Q: The target is a GYD domain-containing protein from Pseudomonadota, possibly one domain of it: MALETYLVQVAFTAEAMAGLVKHPENRLSSMIPIVEKMGGKFIGSWISFGEYDSIAVIEMPDHVHIKAFSMAAMAGGGLRHFHITPMISFEKGVEAMKLAGSLAYQAPQED

The starting binder is this nanobody: EVQLVESGGGVVQPGGSLRLSCAASGFTLGDYYMYWYRQAAGIERELIAYIGPDGSTDYVDSVKGRFTISRDNSENTMYLQMNSLRAEDTGLYYCARLVLYGNPEYGGIDLEDHWGQGTLVTVSS

Computed backbone of the complex, before any changes:
Amino acid sequence: MALETYLVQVAFTAEAMAGLVKHPENRLSSMIPIVEKMGGKFIGSWISFGEYDSIAVIEMPDHVHIKAFSMAAMAGGGLRHFHITPMISFEKGVEAMKLAGSLAYQAPQED
Amino acid sequence: EVQLVESGGGVVQPGGSLRLSCAASGFTLGDYYMYWYRQAAGIERELIAYIGPDGSTDYVDSVKGRFTISRDNSENTMYLQMNSLRAEDTGLYYCARLVLYGNPEYGGIDLEDHWGQGTLVTVSS
Repeated sequence: MALETYLVQVAFTAEAMAGLVKHPENRLSSMIPIVEKMGGKFIGSWISFGEYDSIAVIEMPDHVHIKAFSMAAMAGGGLRHFHITPMISFEKGVEAMKLAGSLAYQAPQED
Repeated sequence: EVQLVESGGGVVQPGGSLRLSCAASGFTLGDYYMYWYRQAAGIERELIAYIGPDGSTDYVDSVKGRFTISRDNSENTMYLQMNSLRAEDTGLYYCARLVLYGNPEYGGIDLEDHWGQGTLVTVSS
């Protein structure tokens, strides 16, 4: 199946972060099998600086699968934000550039 | 109690066809995403296809065009029609219900999964 690629950015609640500071652990080992069982692929994850506490790059079968993932995570109560950015490959980006150049150049009466 | 029971496996020659069934009880199958997996000897289970509540389907590239997933909501049963079978299709075939839920204790996600016992498909010349 063709997978879609997503940048995921999450922010923890103050309570969840306090718990992680008190009892540090890496939760990646539990998340990878879940993504893979859903038909996705876990590409990578990092602790981030700024408004979000961590980021991940994951692939999922479609928008419904990634949205269900985010809804379940948010319903759990340890997150205050879950932001999803769908991404395309640079190769697909080149196709989009070619289309945009064609649309931007052509006037309605031109052949 | 949620139960899944696969059937329809057997021995078939390359190029042949089989139809697998996944009978569900304890829940309404059509309300869930349902999945078919297979497991060849010495390999982890791999997802091969799924069907969503709206009837939408998708397949891994190795089976696309040869396998068709479907369901009959009145019988609470999902099917996998397998055509043009190849030796690499040999394995134990499972149906699964996968449900995500949040886990506040861990600040994350957990998976509730239910599996059938599997049905064996052997493609041999």

Where do they meet?

A: At a mostly helical site with adjoining loops. The binder's CDR3 covers a hydrophobic patch including target I34, M38, F69 and A72, beside target K37. CDR1 meets target V64 and H65, while CDR2 reaches target M1 and P61. Numbering is sequential along each chain, not an antibody scheme. All structures and outcomes here are computed, and none comes from an assay.

Q: What does Y101V do in CDR3?

A: Y101 only grazes target A72. The change is expected to enhance affinity, and this design becomes the parent, the base for further changes. Valine grazes the same residue, so the contacts don't explain the gain.

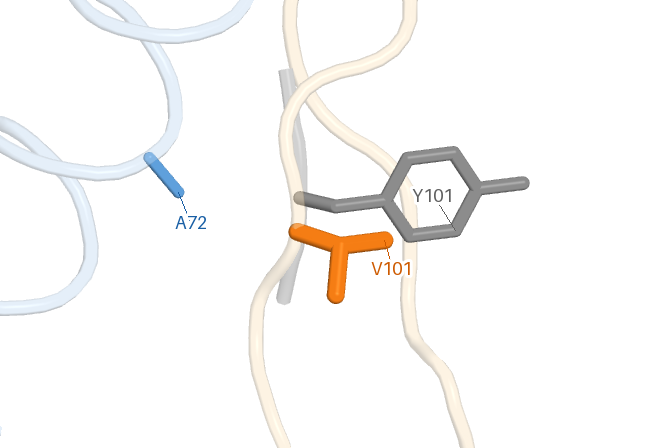
Y101V beside target A72, with the old side chain gray, the new one orange and target residues blue. Dashes in these pictures mark polar contacts in a single prediction; only those that persist from model to model count as bonds in the text.

Q: And Y35L with V101F?

A: Y35 in CDR1 hydrogen-bonds to target H65, and V101 brushes target A72. The predicted effect is strongly negative. No reliable binding arrangement emerges, and either the lost hydroxyl or the added bulk could be responsible.

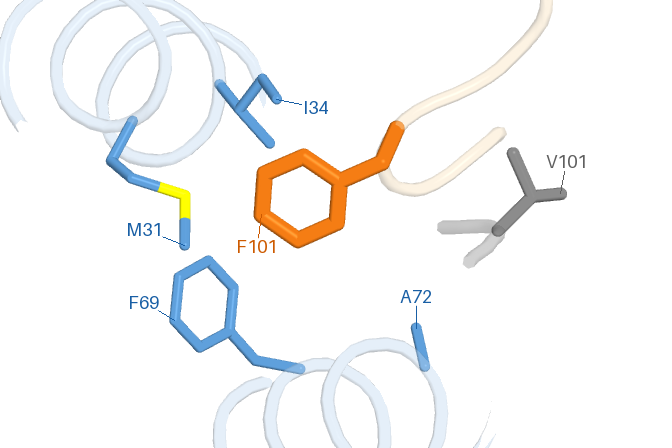
V101F overlaid on the parent's pose, with target M31, I34, F69 and A72.

Q: What about L100K and D110Y in CDR3?

A: L100 nestles against target M38, A68 and F69, while D110 skims target I34. Predicted affinity falls sharply. The binder cannot be placed confidently; a charge probably suits that greasy patch poorly, though neither change is isolated.

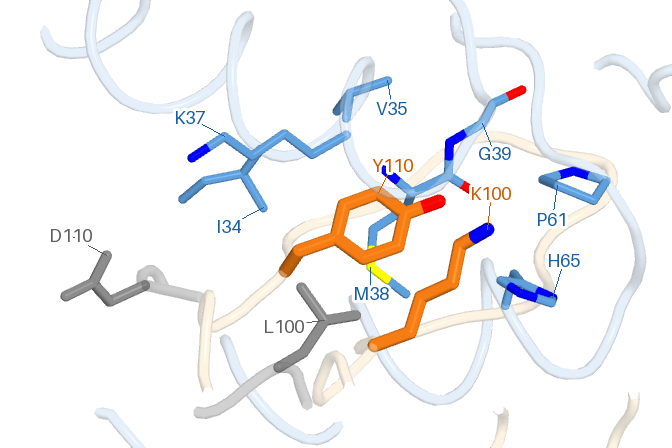
L100K and D110Y overlaid on the parent's pose, near target I34, K37, M38 and H65.

Q: Y35L with I109L?

A: Y35 bonds to target H65, and I109 in CDR3 rests on target M31, I34, F69 and A73. The pair is expected to reduce affinity greatly, leaving the pose uncertain. Both designs containing Y35L fare badly, but the altered branching at 109 may also matter.

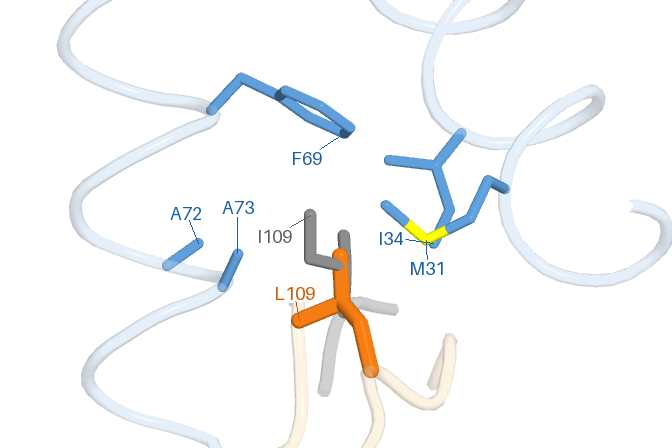
I109L among target M31, I34, F69, A72 and A73.

Q: How does G107Y fare in CDR3?

A: G107 lightly touches target R27 and M31. The predicted effect is strongly negative, with no dependable pose. Perhaps this parent's loop cannot accommodate a ring in place of flexible glycine.

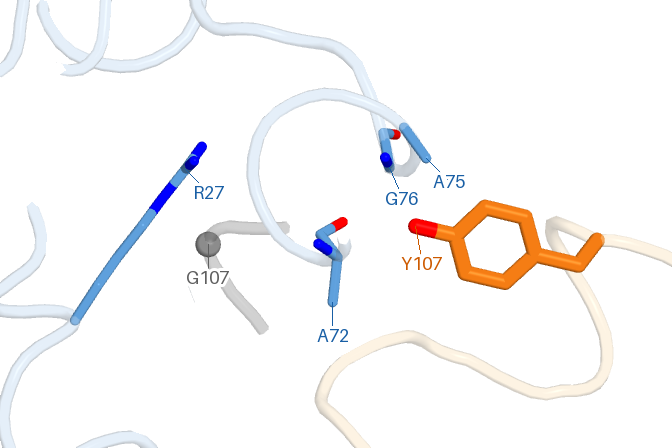
G107Y overlaid on the parent's pose, with target R27, A72, A75 and G76.

Q: Y50W together with V101F?

A: Y50 in CDR2 lies against target M1, P61 and H65, and V101 just reaches target A72. A large loss of affinity is expected. The placement is unresolved, and either larger side chain might crowd the interface.

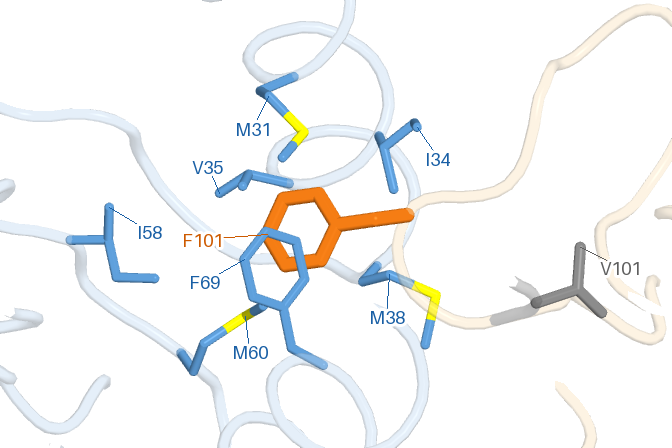
V101F overlaid on the parent's pose, near target M31, I34, M38 and F69.

Q: What about L100V alone?

A: L100 contacts target M38, A68 and F69. Valine is expected to reduce affinity greatly. No trustworthy contacts emerge, but since valine is also hydrophobic, leucine's reach and shape probably matter.

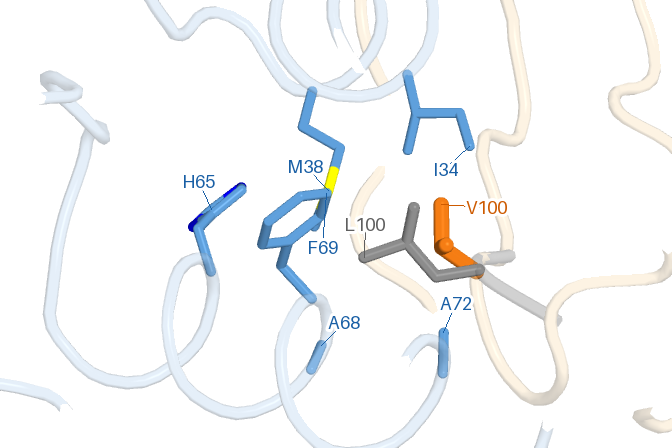
L100V with target M38, A68, F69 and their neighbours.

Q: D58L with P104N?

A: D58 in CDR2 leans on target M1, while P104 in CDR3 brushes target R27 and G76. The predicted effect is negative. L58 meets target P61 instead, and N104 grazes only target G76. New hydrogen bonds form to target D62 and R27, but target M1 loses its packing with Y50 and its backbone bond with Y59, which may outweigh them.

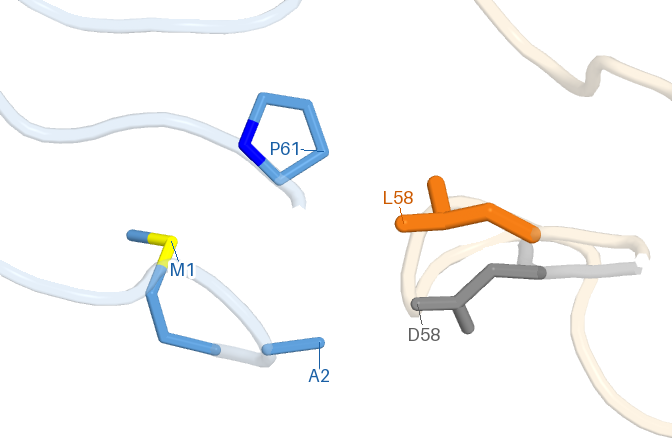
D58L beside target M1, A2 and P61.

Q: D58N with G107F?

A: D58 sits against target M1, and G107 skims target R27 and M31. Expected affinity drops steeply, without a settled pose. The resemblance to G107Y suggests trouble with the ring, but the changes aren't separated.

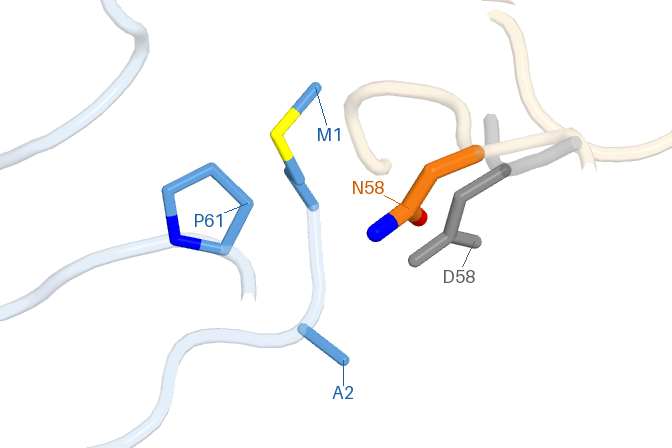
D58N beside target M1, A2 and P61.

Q: And L100M with G107L?

A: L100 covers target M38, A68 and F69, whereas G107 hardly contacts target R27 and M31. This design has a strongly negative predicted effect and no reliable geometry. Both positions have been sensitive to single changes, so either could contribute.

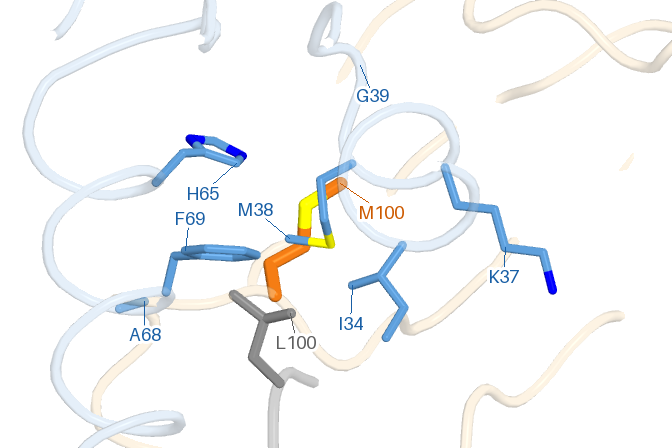
L100M overlaid on the parent's pose, near target M38, A68 and F69.

Q: What does Y106F do in CDR3?

A: In the parent, Y106 only brushes target S30 and M31. Predicted affinity is essentially unchanged, so the parent stays. F106 settles against target R27, and the hydroxyl appears dispensable.

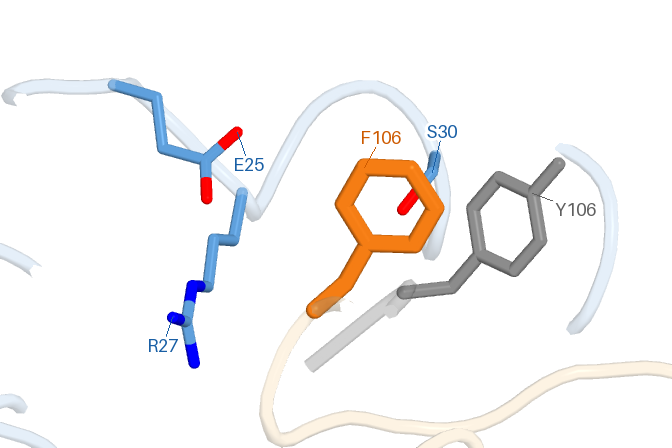
Y106F with target E25, R27 and S30.

Q: Y33D with V101Y?

A: Y33 in CDR1 presses on target V64 and H65, and V101 grazes target A72. Together they are expected to reduce affinity severely, with no convincing pose. Since V101Y merely restores the starting residue, replacing the ring at 33 with a short acid probably adds to the loss.

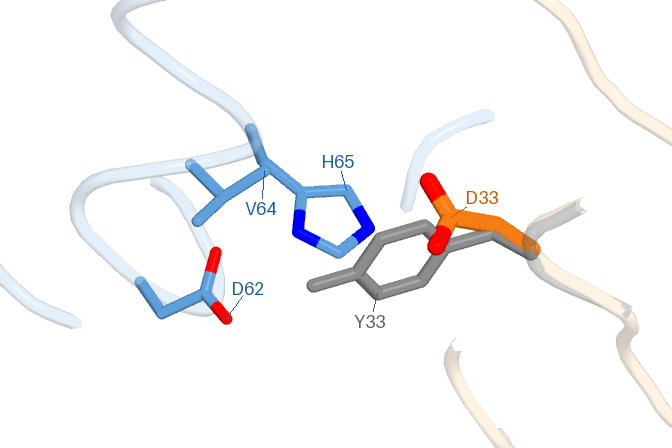
Y33D overlaid on the parent's pose, with target D62, V64 and H65.

Q: G107Y with D113Q?

A: G107 lightly touches target R27 and M31, and D113 in CDR3 forms a salt bridge with target K37. The predicted effect is positive, and both changes join Y101V in the parent. Y107 lies against target A16, G77 and G78, while Q113 contacts and hydrogen-bonds to target K37. Y106 gains a backbone hydrogen bond to target R27, and I109 and L111 add packing on target A72 and M38, respectively. Because G107Y alone fares badly, glutamine may let the loop settle where the ring fits. D113Q's effect alone is unknown.

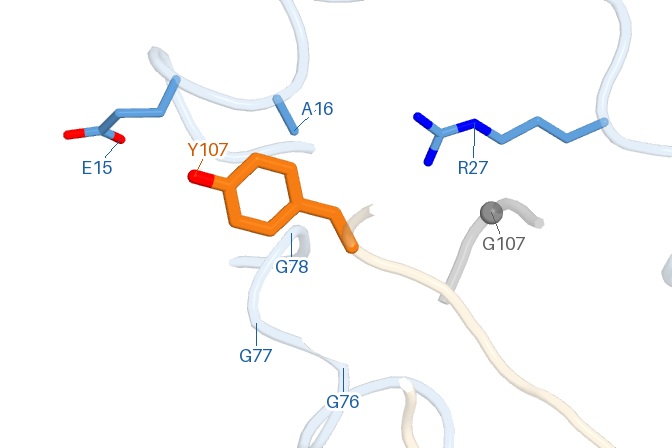
G107Y with the old binder overlaid on the new pose, near target A16, R27, G77 and G78.

Q: How about G102Q in CDR3?

A: G102 skims target A72, A75 and G76. The change is expected to reduce affinity. Q102 rests on target A75 and D58 bonds to the backbone of target A2, but Y107 loses target G77, suggesting that the added side chain shifts the loop.

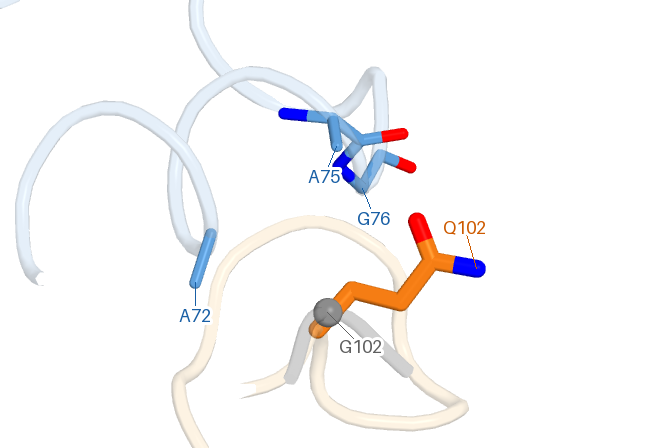
G102Q beside target A72, A75 and G76.

Q: I109F with D110W?

A: I109 fits against target I34, F69, A72 and A73, while D110 just reaches target I34. The predicted effect is strongly negative. No clear pose emerges; the large rings may overfill the space, though their effects can't be separated.

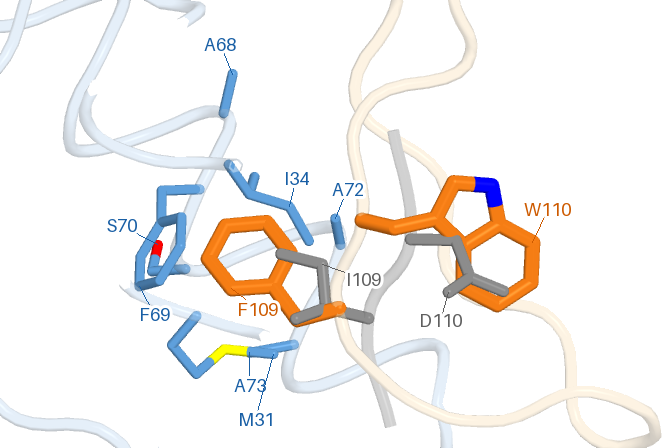
I109F and D110W overlaid on the parent's pose, near target I34, F69, A72 and A73.

Q: Y50I with D58N?

A: Y50 contacts target M1, P61 and H65, and D58 now only brushes target M1 and A2. The pair is expected to enhance affinity, and both are kept. I50 retains target M1 and P61, while N58 packs against target M1 and A2 and hydrogen-bonds to the latter's backbone. Y33 gains packing and a hydrogen bond with target D62, and Y35 reaches target M38. The smaller residue at 50 may let its neighbours close in, but neither change earns the credit alone.

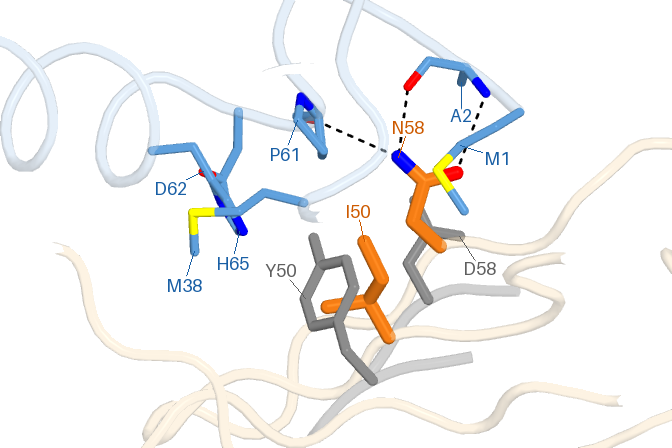
Y50I and D58N with target M1, A2, M38, P61, D62 and H65.

Q: Which design is best overall?

A: The one combining Y50I, D58N, Y101V, G107Y and D113Q. It is expected to enhance affinity greatly over the start, and its interface is confidently modelled. Its sequence is: EVQLVESGGGVVQPGGSLRLSCAASGFTLGDYYMYWYRQAAGIERELIAIIGPDGSTNYVDSVKGRFTISRDNSENTMYLQMNSLRAEDTGLYYCARLVLVGNPEYYGIDLEQHWGQGTLVTVSS

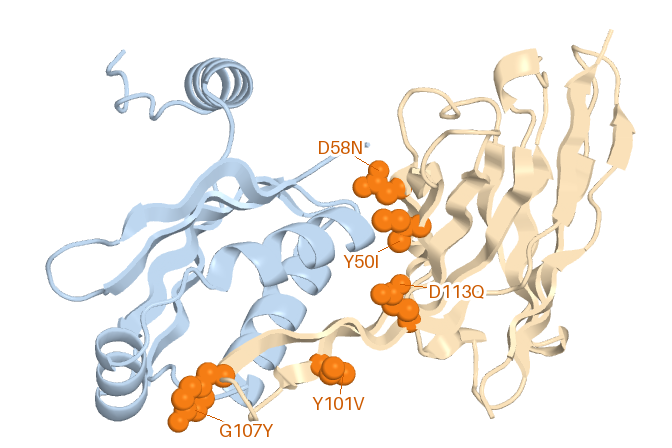
The final complex, with the target pale blue, the binder pale orange and the changed side chains as orange spheres.

Q: What does this target want from a binder?

A: The predictions favor closely fitting aliphatic side chains at the centre: L100, I109 and L111 over target I34, M38, A68, F69, A72 and A73. Around them, Y33 and Y35 combine ring packing with hydrogen bonds to target D62 and H65, while framework Y37, along with L98 and Q113, holds target K37.

At one edge, they favor aliphatic L47 and I50 against target M1, with an amide at 58 for the backbone of target A2. In CDR3, they favor valine at 101, glycine at 102, and tyrosine at 107 when paired with Q113.

They disfavor shortening L100 or enlarging G107 while D113 remains. Removing the tyrosines at 33 or 35, charging position 100, and introducing W50, F101, F109 or an aromatic at 110 also look risky, though that evidence comes only from paired changes.